# Designing a nanobody against a dinitrogenase iron-molybdenum cofactor protein

A tryptophan, flanked by two other aromatic residues at the end of the chain, is the landmark of our site on the target, a dinitrogenase iron-molybdenum cofactor protein.

Here is the target: MVRIAFASEESRGLDSRVSSHFGRCRYYIFVDVEDGEVKKVEVKENPYFDSHIPGAVPQFIAGEGADVIIAGSMGPRAVDWFMRLGVKPVVGVTGRIRDILNDYLSGRLEVTEPRGYRRRPEGFWY

And here is the starting nanobody: QVQLVESGGGSVQAGGSLRLSCVASGDIRNIVQLGWFRQAPGKEREGVAALVKAFGTTYYADSVKGRFTVSLDNAKNTVYLQMNSLKPEDTALYYCAARKLTRSGGRLADAYIYWGQGTQVTVSA

Backbone model:
């Protein structure tokens, strides 16, 4: 089972759009994938929406058991926090969470090391 | 380990049809994507078609769109490639592939890909 967190301004589960920023979003959408299928979708409010405590959001996401955090952007300090906490950051994405999840599972998202994979515009898995 | 066994290859005249099958067995848990690749002699392996299990989303190479269809029978752990309107340039060794998401040390690692041995498709003019 893999647990994937998405930053979002919306509480509409997989129909929500990903937020442009990992930590200044209103909600996190947690998706559990097992045997290639979505088993669970949880919506949680960002407990630090109104505060700017360094490391608080990364520790919250890690504490929720996420393996991956997906957002439009995050700064290098946030990347460092996630990597230390064992959460893989994926950035540079826009659109609906359902579509982004499909791209992630199909290997269409590329992320550069050490901060993850870069997005691939088209193609098959690698 | 996952074992992938292709079948259904053969020779056909241009304009004909073939259906390839690939049966997955072994530790098939956490396969997230199944698909088909092909390699013609002297060329690099290229993706042909793929299916993502979570939503049933399919992808096709531009050269096969509208002619080939990938599908999955989950109950049989079998992925199919229906190939219609075949052309001589479709001649290749066709490989089944399965993509699993894996963990390393309690973290999500890179995807791991399993390959079949391939089945030959030959299309004559």
């Amino acid at each position: 089972m893999v647990r994937i967190a998405f930053a979002s301004e919306e509480s509409r589960g997989l129909d929500s759009r990903v937020s442009s920023h990992f930590g200044r979003c209103r909600y996190y959408i947690f998706v559990d994938v097992e045997d290639g299928e979505v088993k669970k979708v949880e919506v949680k409010e960002n407990p630090y929406f109104d505060s700017h405590i360094p490391g608080a959001v990364p520790q919250f996401i890690a504490g929720e058991g996420a393996d991956v955090i997906i957002a439009g952007s995050m700064g290098p300090r946030a990347v460092d926090w996630f990597m230390r906490l064992g959460v893989k950051p994926v950035v540079g994405v826009t659109g609906r969470i359902r579509d982004i999840l499909n791209d992630y599972l199909s290997g269409r998202l590329e992320v550069t090391e050490p901060r993850g994979y870069r997005r691939r515009p088209e193609g098959f898995w690698y | 380990q996952v074992q992938l066994v292709e079948s259904g290859g053969g020779s056909v005249q241009a304009g004909g049809s073939l259906r390839l099958s690939c049966v997955a067995s072994g530790d098939i848990r956490n396969i997230v994507q199944l698909g088909w690749f092909r390699q013609a002699p002297g060329k690099e392996r290229e993706g042909v078609a793929a299916l993502v299990k979570a939503f049933g989303t399919t992808y096709y190479a531009d050269s096969v769109k509208g002619r080939f269809t990938v599908s999955l029978d989950n109950a049989k752990n079998t992925v199919y490639l229906q190939m219609n309107s075949l052309k001589p340039e479709d001649t290749a060794l066709y490989y089944c592939a399965a993509r699993k998401l894996t963990r390393s040390g309690g973290r999500l690692a890179d995807a791991y890909i399993y390959w079949g041995q391939g089945t030959q498709v030959t299309v004559s003019a």

Every structure and outcome I describe is predicted by computer, not measured. Numbering is sequential along each chain, with no antibody scheme.

At the start, the binder's Gln33, Phe37, Ala97, Arg99 and Ile113 surround that landmark, target Trp125. In CDR2, Phe55 lies against target Leu14, Val38, Arg98, Leu101 and Asn102, while CDR3 reaches target Asp67. We compare each variant with the running best.

1. The short version for Ser104Pro with Ala109Trp, both in CDR3: much better predicted binding. Position 104 makes no stable contact either way. Where alanine only grazes target Lys88, tryptophan rests on target Val2 and Asp67, hydrogen-bonds to Asp67 and makes a backbone hydrogen bond to Lys88. Its indole offers both a broad face and a hydrogen-bond donor, though this pair alone cannot assign credit. Both substitutions carry forward.

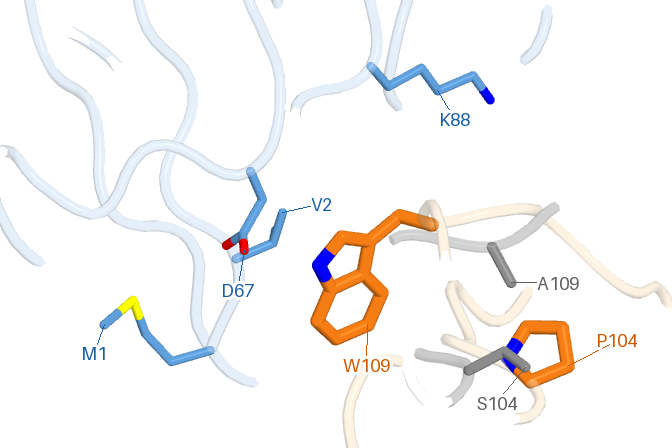
Ala109Trp and Ser104Pro, with old side chains gray, new ones orange, and target Met1, Val2, Asp67 and Lys88 blue. Throughout, dashed lines are the polar contacts of just the one model drawn; only those that persist from model to model count as bonds in the text.

2. Next is Phe55Leu, whose modelled binding is far weaker than that of the running best. The ring's contacts around target Val38 and Leu101 give way to a complex that cannot be placed reliably. Leucine is hydrophobic too, so I infer that size or flatness matters. Phe55 stays.

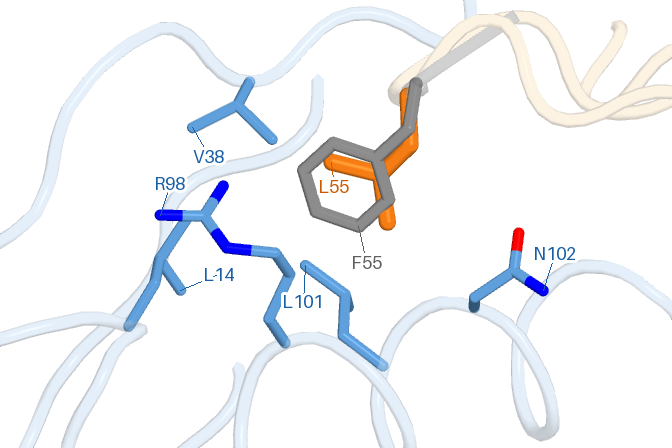
Phe55Leu with target Leu14, Val38, Arg98, Leu101 and Asn102.

3. If I had to sum up the prediction for Trp109Asn, it'd be "much worse." The contacts with target Val2, Asp67 and Lys88 vanish, and the binder's neighboring Leu108 leaves target Met83 and Gly86. A small amide apparently cannot replace the indole, so we keep tryptophan.

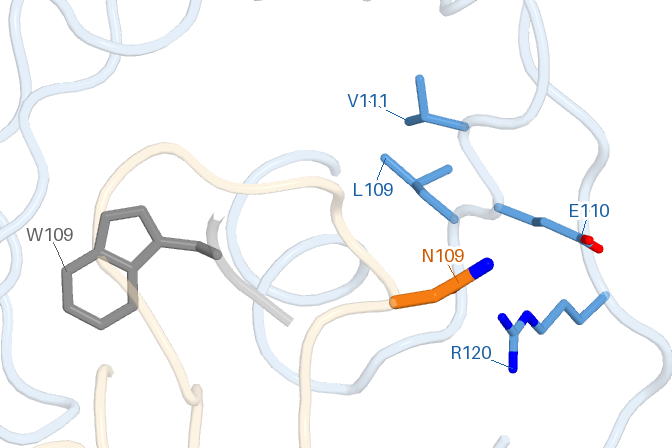
Trp109Asn, with the old binder laid onto the new pose, and target Leu109, Glu110, Val111 and Arg120.

4. Leu108Asp makes predicted binding far weaker. This CDR3 leucine covers target Met83, Gly86, Val87 and Lys88. Aspartate forms a salt bridge to Lys88 instead, but the binder shifts and Trp109 loses its backbone hydrogen bond to that lysine. The charge pair seems a poor trade for nonpolar packing, and leucine stays.

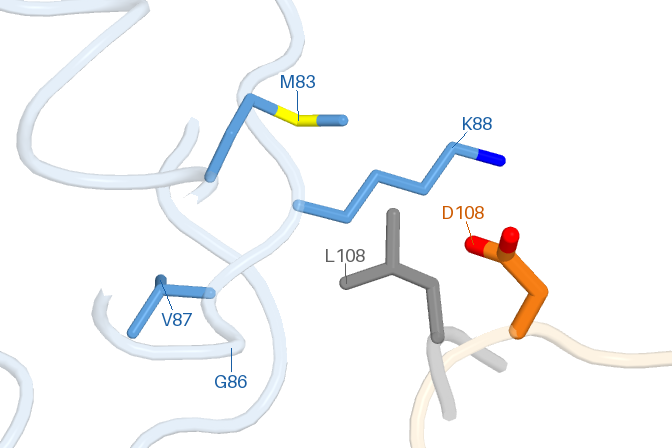
Leu108Asp with target Met83, Gly86, Val87 and Lys88.

5. The Phe55Val and Asp110Ile variant, modelled with the target, is seemingly a much weaker binder. It removes the ring beside target Leu101 and a CDR3 charge that skims target Lys88, and no dependable arrangement emerges. Variant 2 makes me suspect the ring, but the substitutions are not separated here. We keep neither.

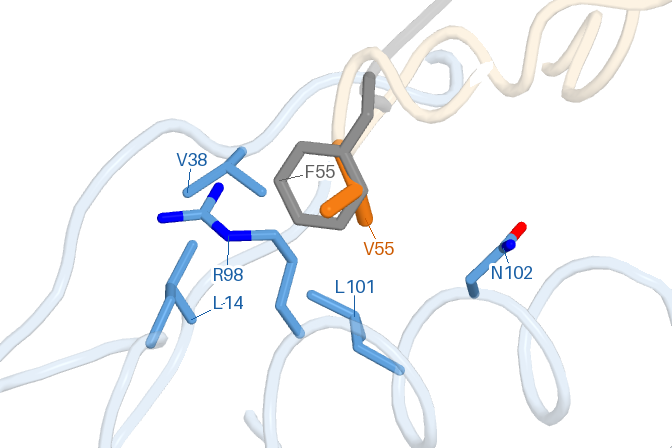
Phe55Val with target Leu14, Val38, Arg98, Leu101 and Asn102.

6. The short version for Thr57Asp with Trp109Ala: much worse expected binding. CDR2's Thr57 hydrogen-bonds to target Asn102, which aspartate hardly reaches. Alanine gives up the hold on target Val2 and Asp67, merely brushing Lys88 and Tyr104, and the binder moves. Either loss could matter, and both substitutions are dropped.

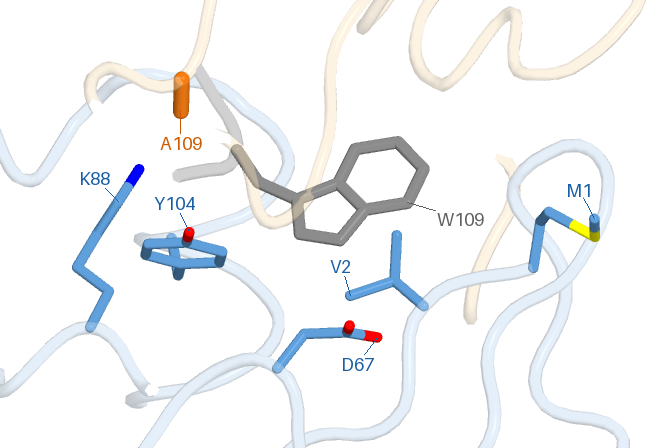
Trp109Ala with target Met1, Val2, Asp67, Lys88 and Tyr104.

7. Now comes Asn30Phe with Val52His, whose computed binding falls far below the running best. Beforehand, the backbone of CDR1's Asn30 hydrogen-bonds to target Asp35, and CDR2's Val52 sits against target Ser106. Larger rings may crowd these spots, but the new model is too uncertain to tell. Neither is kept.

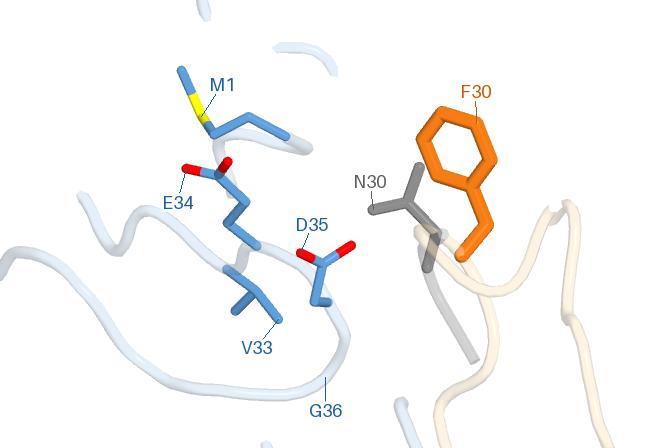
Asn30Phe, laid onto the earlier design's pose, with target Met1, Val33, Glu34, Asp35 and Gly36.

8. In a word, the prediction for Gly35Asp is "better." This CDR1 glycine scarcely meets target Trp125, whereas aspartate lies against target Tyr126 and hydrogen-bonds to it. The binder's Gln33 and Ala97 let go of Trp125, and Gln33 loses its hydrogen bond to target Ser106. The new polar contact may outweigh those losses. Aspartate joins the running best.

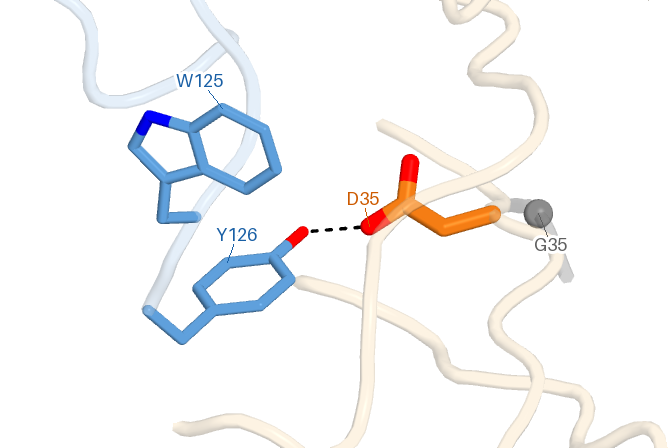
Gly35Asp with target Trp125 and Tyr126.

9. Ala97Ile makes modelled binding much weaker. At this position, at the base of CDR3, neither side chain holds a lasting contact with the target, so contacts do not explain the result. Alanine stays.

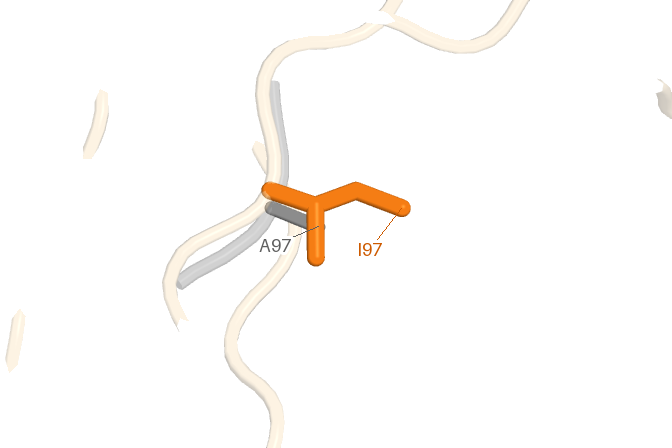
Ala97Ile, with no target residue close enough to draw.

10. Modelled in complex, the Asn30Tyr and Val32Trp variant looks like a far weaker binder. In the running best, Asn30 hydrogen-bonds to target Asp35, and Val32 nestles against target Gly36 and Leu105. With two bulky aromatics in CDR1, the binder finds no convincing position, perhaps for lack of room. We discard both.

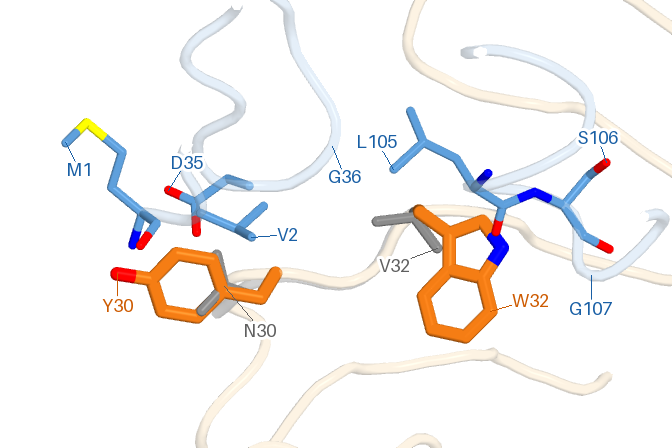
Val32Trp and Asn30Tyr, laid onto the earlier design's pose, with target residues including Asp35, Gly36 and Leu105.

11. The short version for Arg29Pro with Asp35Glu: better predicted binding. Binder position 29 only grazes target Asp35, before and after. Glutamate gives up target Tyr126 and lightly meets target Arg108, while the binder's Gln33 regains its hydrogen bond to the backbone of target Ser106. Proline might steady CDR1, but I cannot credit either substitution alone. Both carry forward.

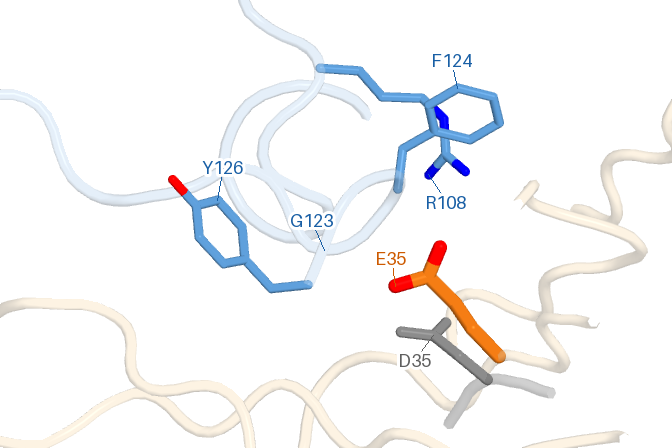
Asp35Glu with target Arg108, Gly123, Phe124 and Tyr126.

12. We turn to Asn30Lys with Asp110Ser, whose predicted binding is far weaker than that of the running best. Asn30 has its backbone hydrogen bond to target Asp35, and Asp110 skims target Lys88 and Arg120. The substitutions make the binder more positive, but without a trustworthy complex the cause stays open. Neither is retained.

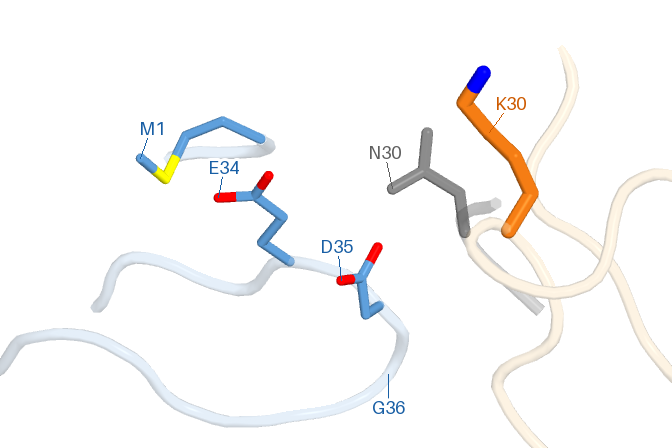
Asn30Lys with target Met1, Glu34, Asp35 and Gly36.

13. If I had to sum up Ala97Ile, now alongside Pro29 and Glu35, the prediction would be "much worse." Alanine has no stable target contact to lose, yet the variant cannot be docked with confidence. I suspect the branched side chain disturbs the nanobody's own packing. We keep alanine.

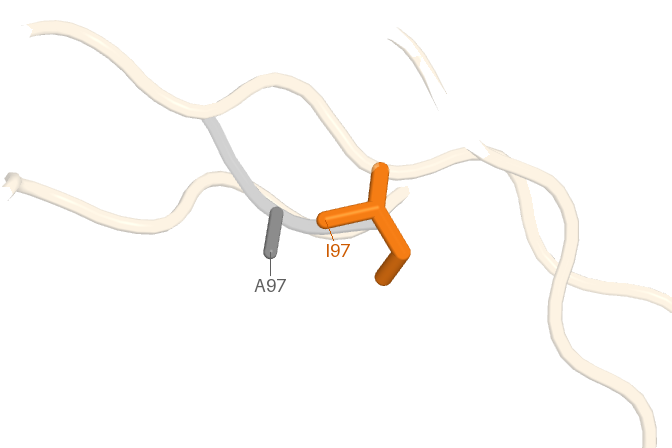
Ala97Ile, with no target residue within drawing range.

14. Pro29Arg with Ala97Ile makes computed binding far weaker. Of the two old residues, only proline even brushes the target, at Asp35, and the new placement is unreliable. Isoleucine alone already does comparable harm, so we learn little about position 29. Both are dropped.

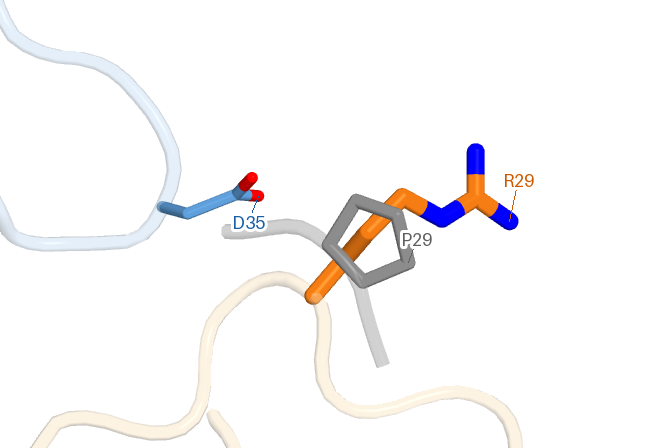
Pro29Arg with target Asp35.

15. The Glu35Gly and Ala97Ile variant, modelled with the target, is seemingly a weaker binder. Glutamate's light touch on target Arg108 disappears and neither new residue makes a lasting contact, although binder Ala50 now meets target Trp125. The setback is milder than with isoleucine alone, so glycine may leave it some room. The running best stands.

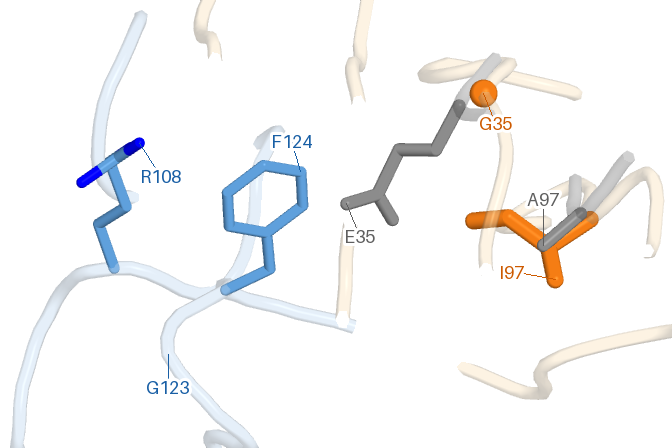
Glu35Gly and Ala97Ile with target Arg108, Gly123 and Phe124.

16. The short version for Phe55Gln with Arg99Lys: much worse predicted binding. Glutamine puts a polar group where the ring meets target Leu14, Val38 and Leu101. Lysine keeps the charge of CDR3's Arg99, but may not reproduce its hydrogen bond to the backbone of target Leu105 or its contact with Ser106. No credible complex helps us divide the blame, and we keep neither.

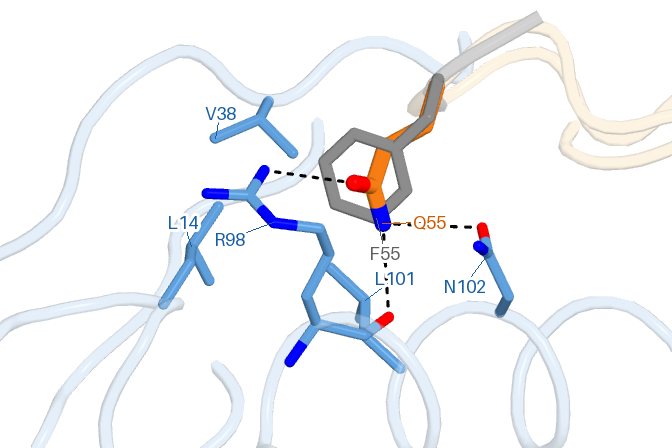
Phe55Gln with target Leu14, Val38, Arg98, Leu101 and Asn102.

17. Here we assess Trp109Ala alone, and its expected binding is far weaker than that of the running best. Tryptophan spans target Met1, Val2 and Asp67, and with only a methyl group there, the binder's position becomes uncertain. Pro104 is still present, so this isolates the value of the tryptophan, which stays.

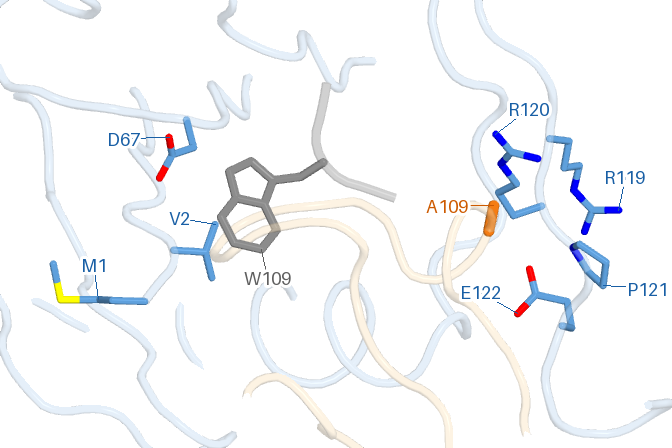
Trp109Ala, laid onto the earlier design's pose, with target residues including Met1, Val2, Asp67 and Arg120.

18. Arg103Ile makes predicted binding weaker. This CDR3 arginine forms a salt bridge with target Asp67, while isoleucine finds no steady partner. Binder Trp109 also loses its hydrogen bond to Asp67 and its contact with target Met1, suggesting that the charge pair helps position the loop. Arginine stays.

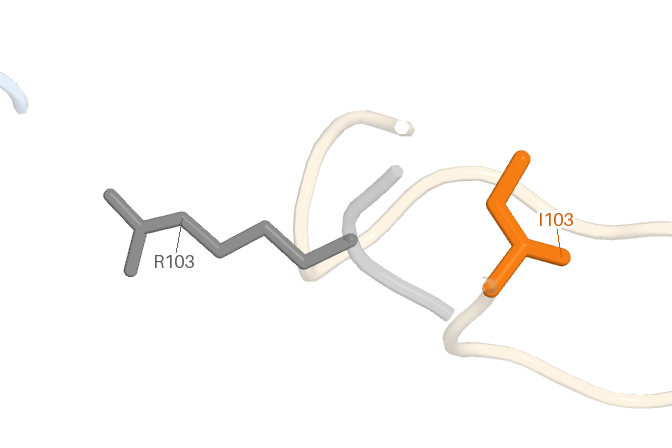
Arg103Ile, with the old binder laid onto the new pose and no target residue close enough to draw.

The overall best is variant 11, which differs from the start by Arg29Pro, Gly35Glu, Ser104Pro and Ala109Trp. It is predicted to bind far better than the starting nanobody, through a confidently modelled interface.

Here is its sequence: QVQLVESGGGSVQAGGSLRLSCVASGDIPNIVQLEWFRQAPGKEREGVAALVKAFGTTYYADSVKGRFTVSLDNAKNTVYLQMNSLKPEDTALYYCAARKLTRPGGRLWDAYIYWGQGTQVTVSA

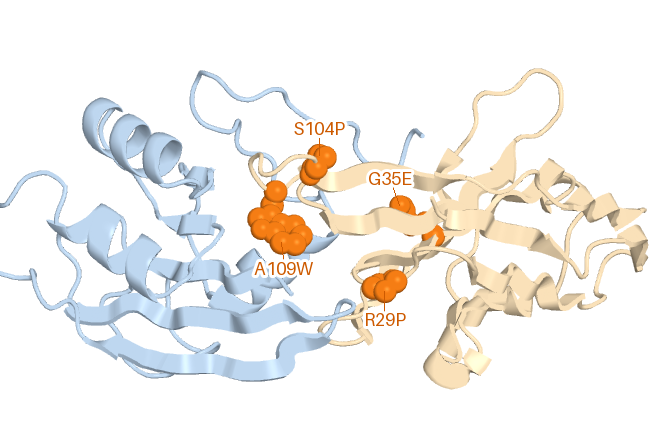
The whole final complex, with the target pale blue, the binder pale orange and side chains that differ from the start as orange spheres.

So what does this target want? The predictions favor three anchors, each supported by single substitutions. Binder position 55 calls for an aromatic ring against target Leu14, Val38 and Leu101. Position 108 calls for a nonpolar leucine over target Met83 and Gly86 to Lys88. Position 109 calls for tryptophan, which covers target Met1 and Val2 and hydrogen-bonds to Asp67, with binder Arg103 supplying a positive charge to the same aspartate.

Around these anchors, the favored design has an acidic residue at binder position 35 and retains the hydrogen bonds of Asn30, Thr57 and Arg99, though those three are changed only in pairs. The predictions argue against shrinking the aromatic anchors, trading Leu108's packing for a salt bridge, putting isoleucine at 97 and, less certainly, adding bulk at binder positions 30, 32 and 52.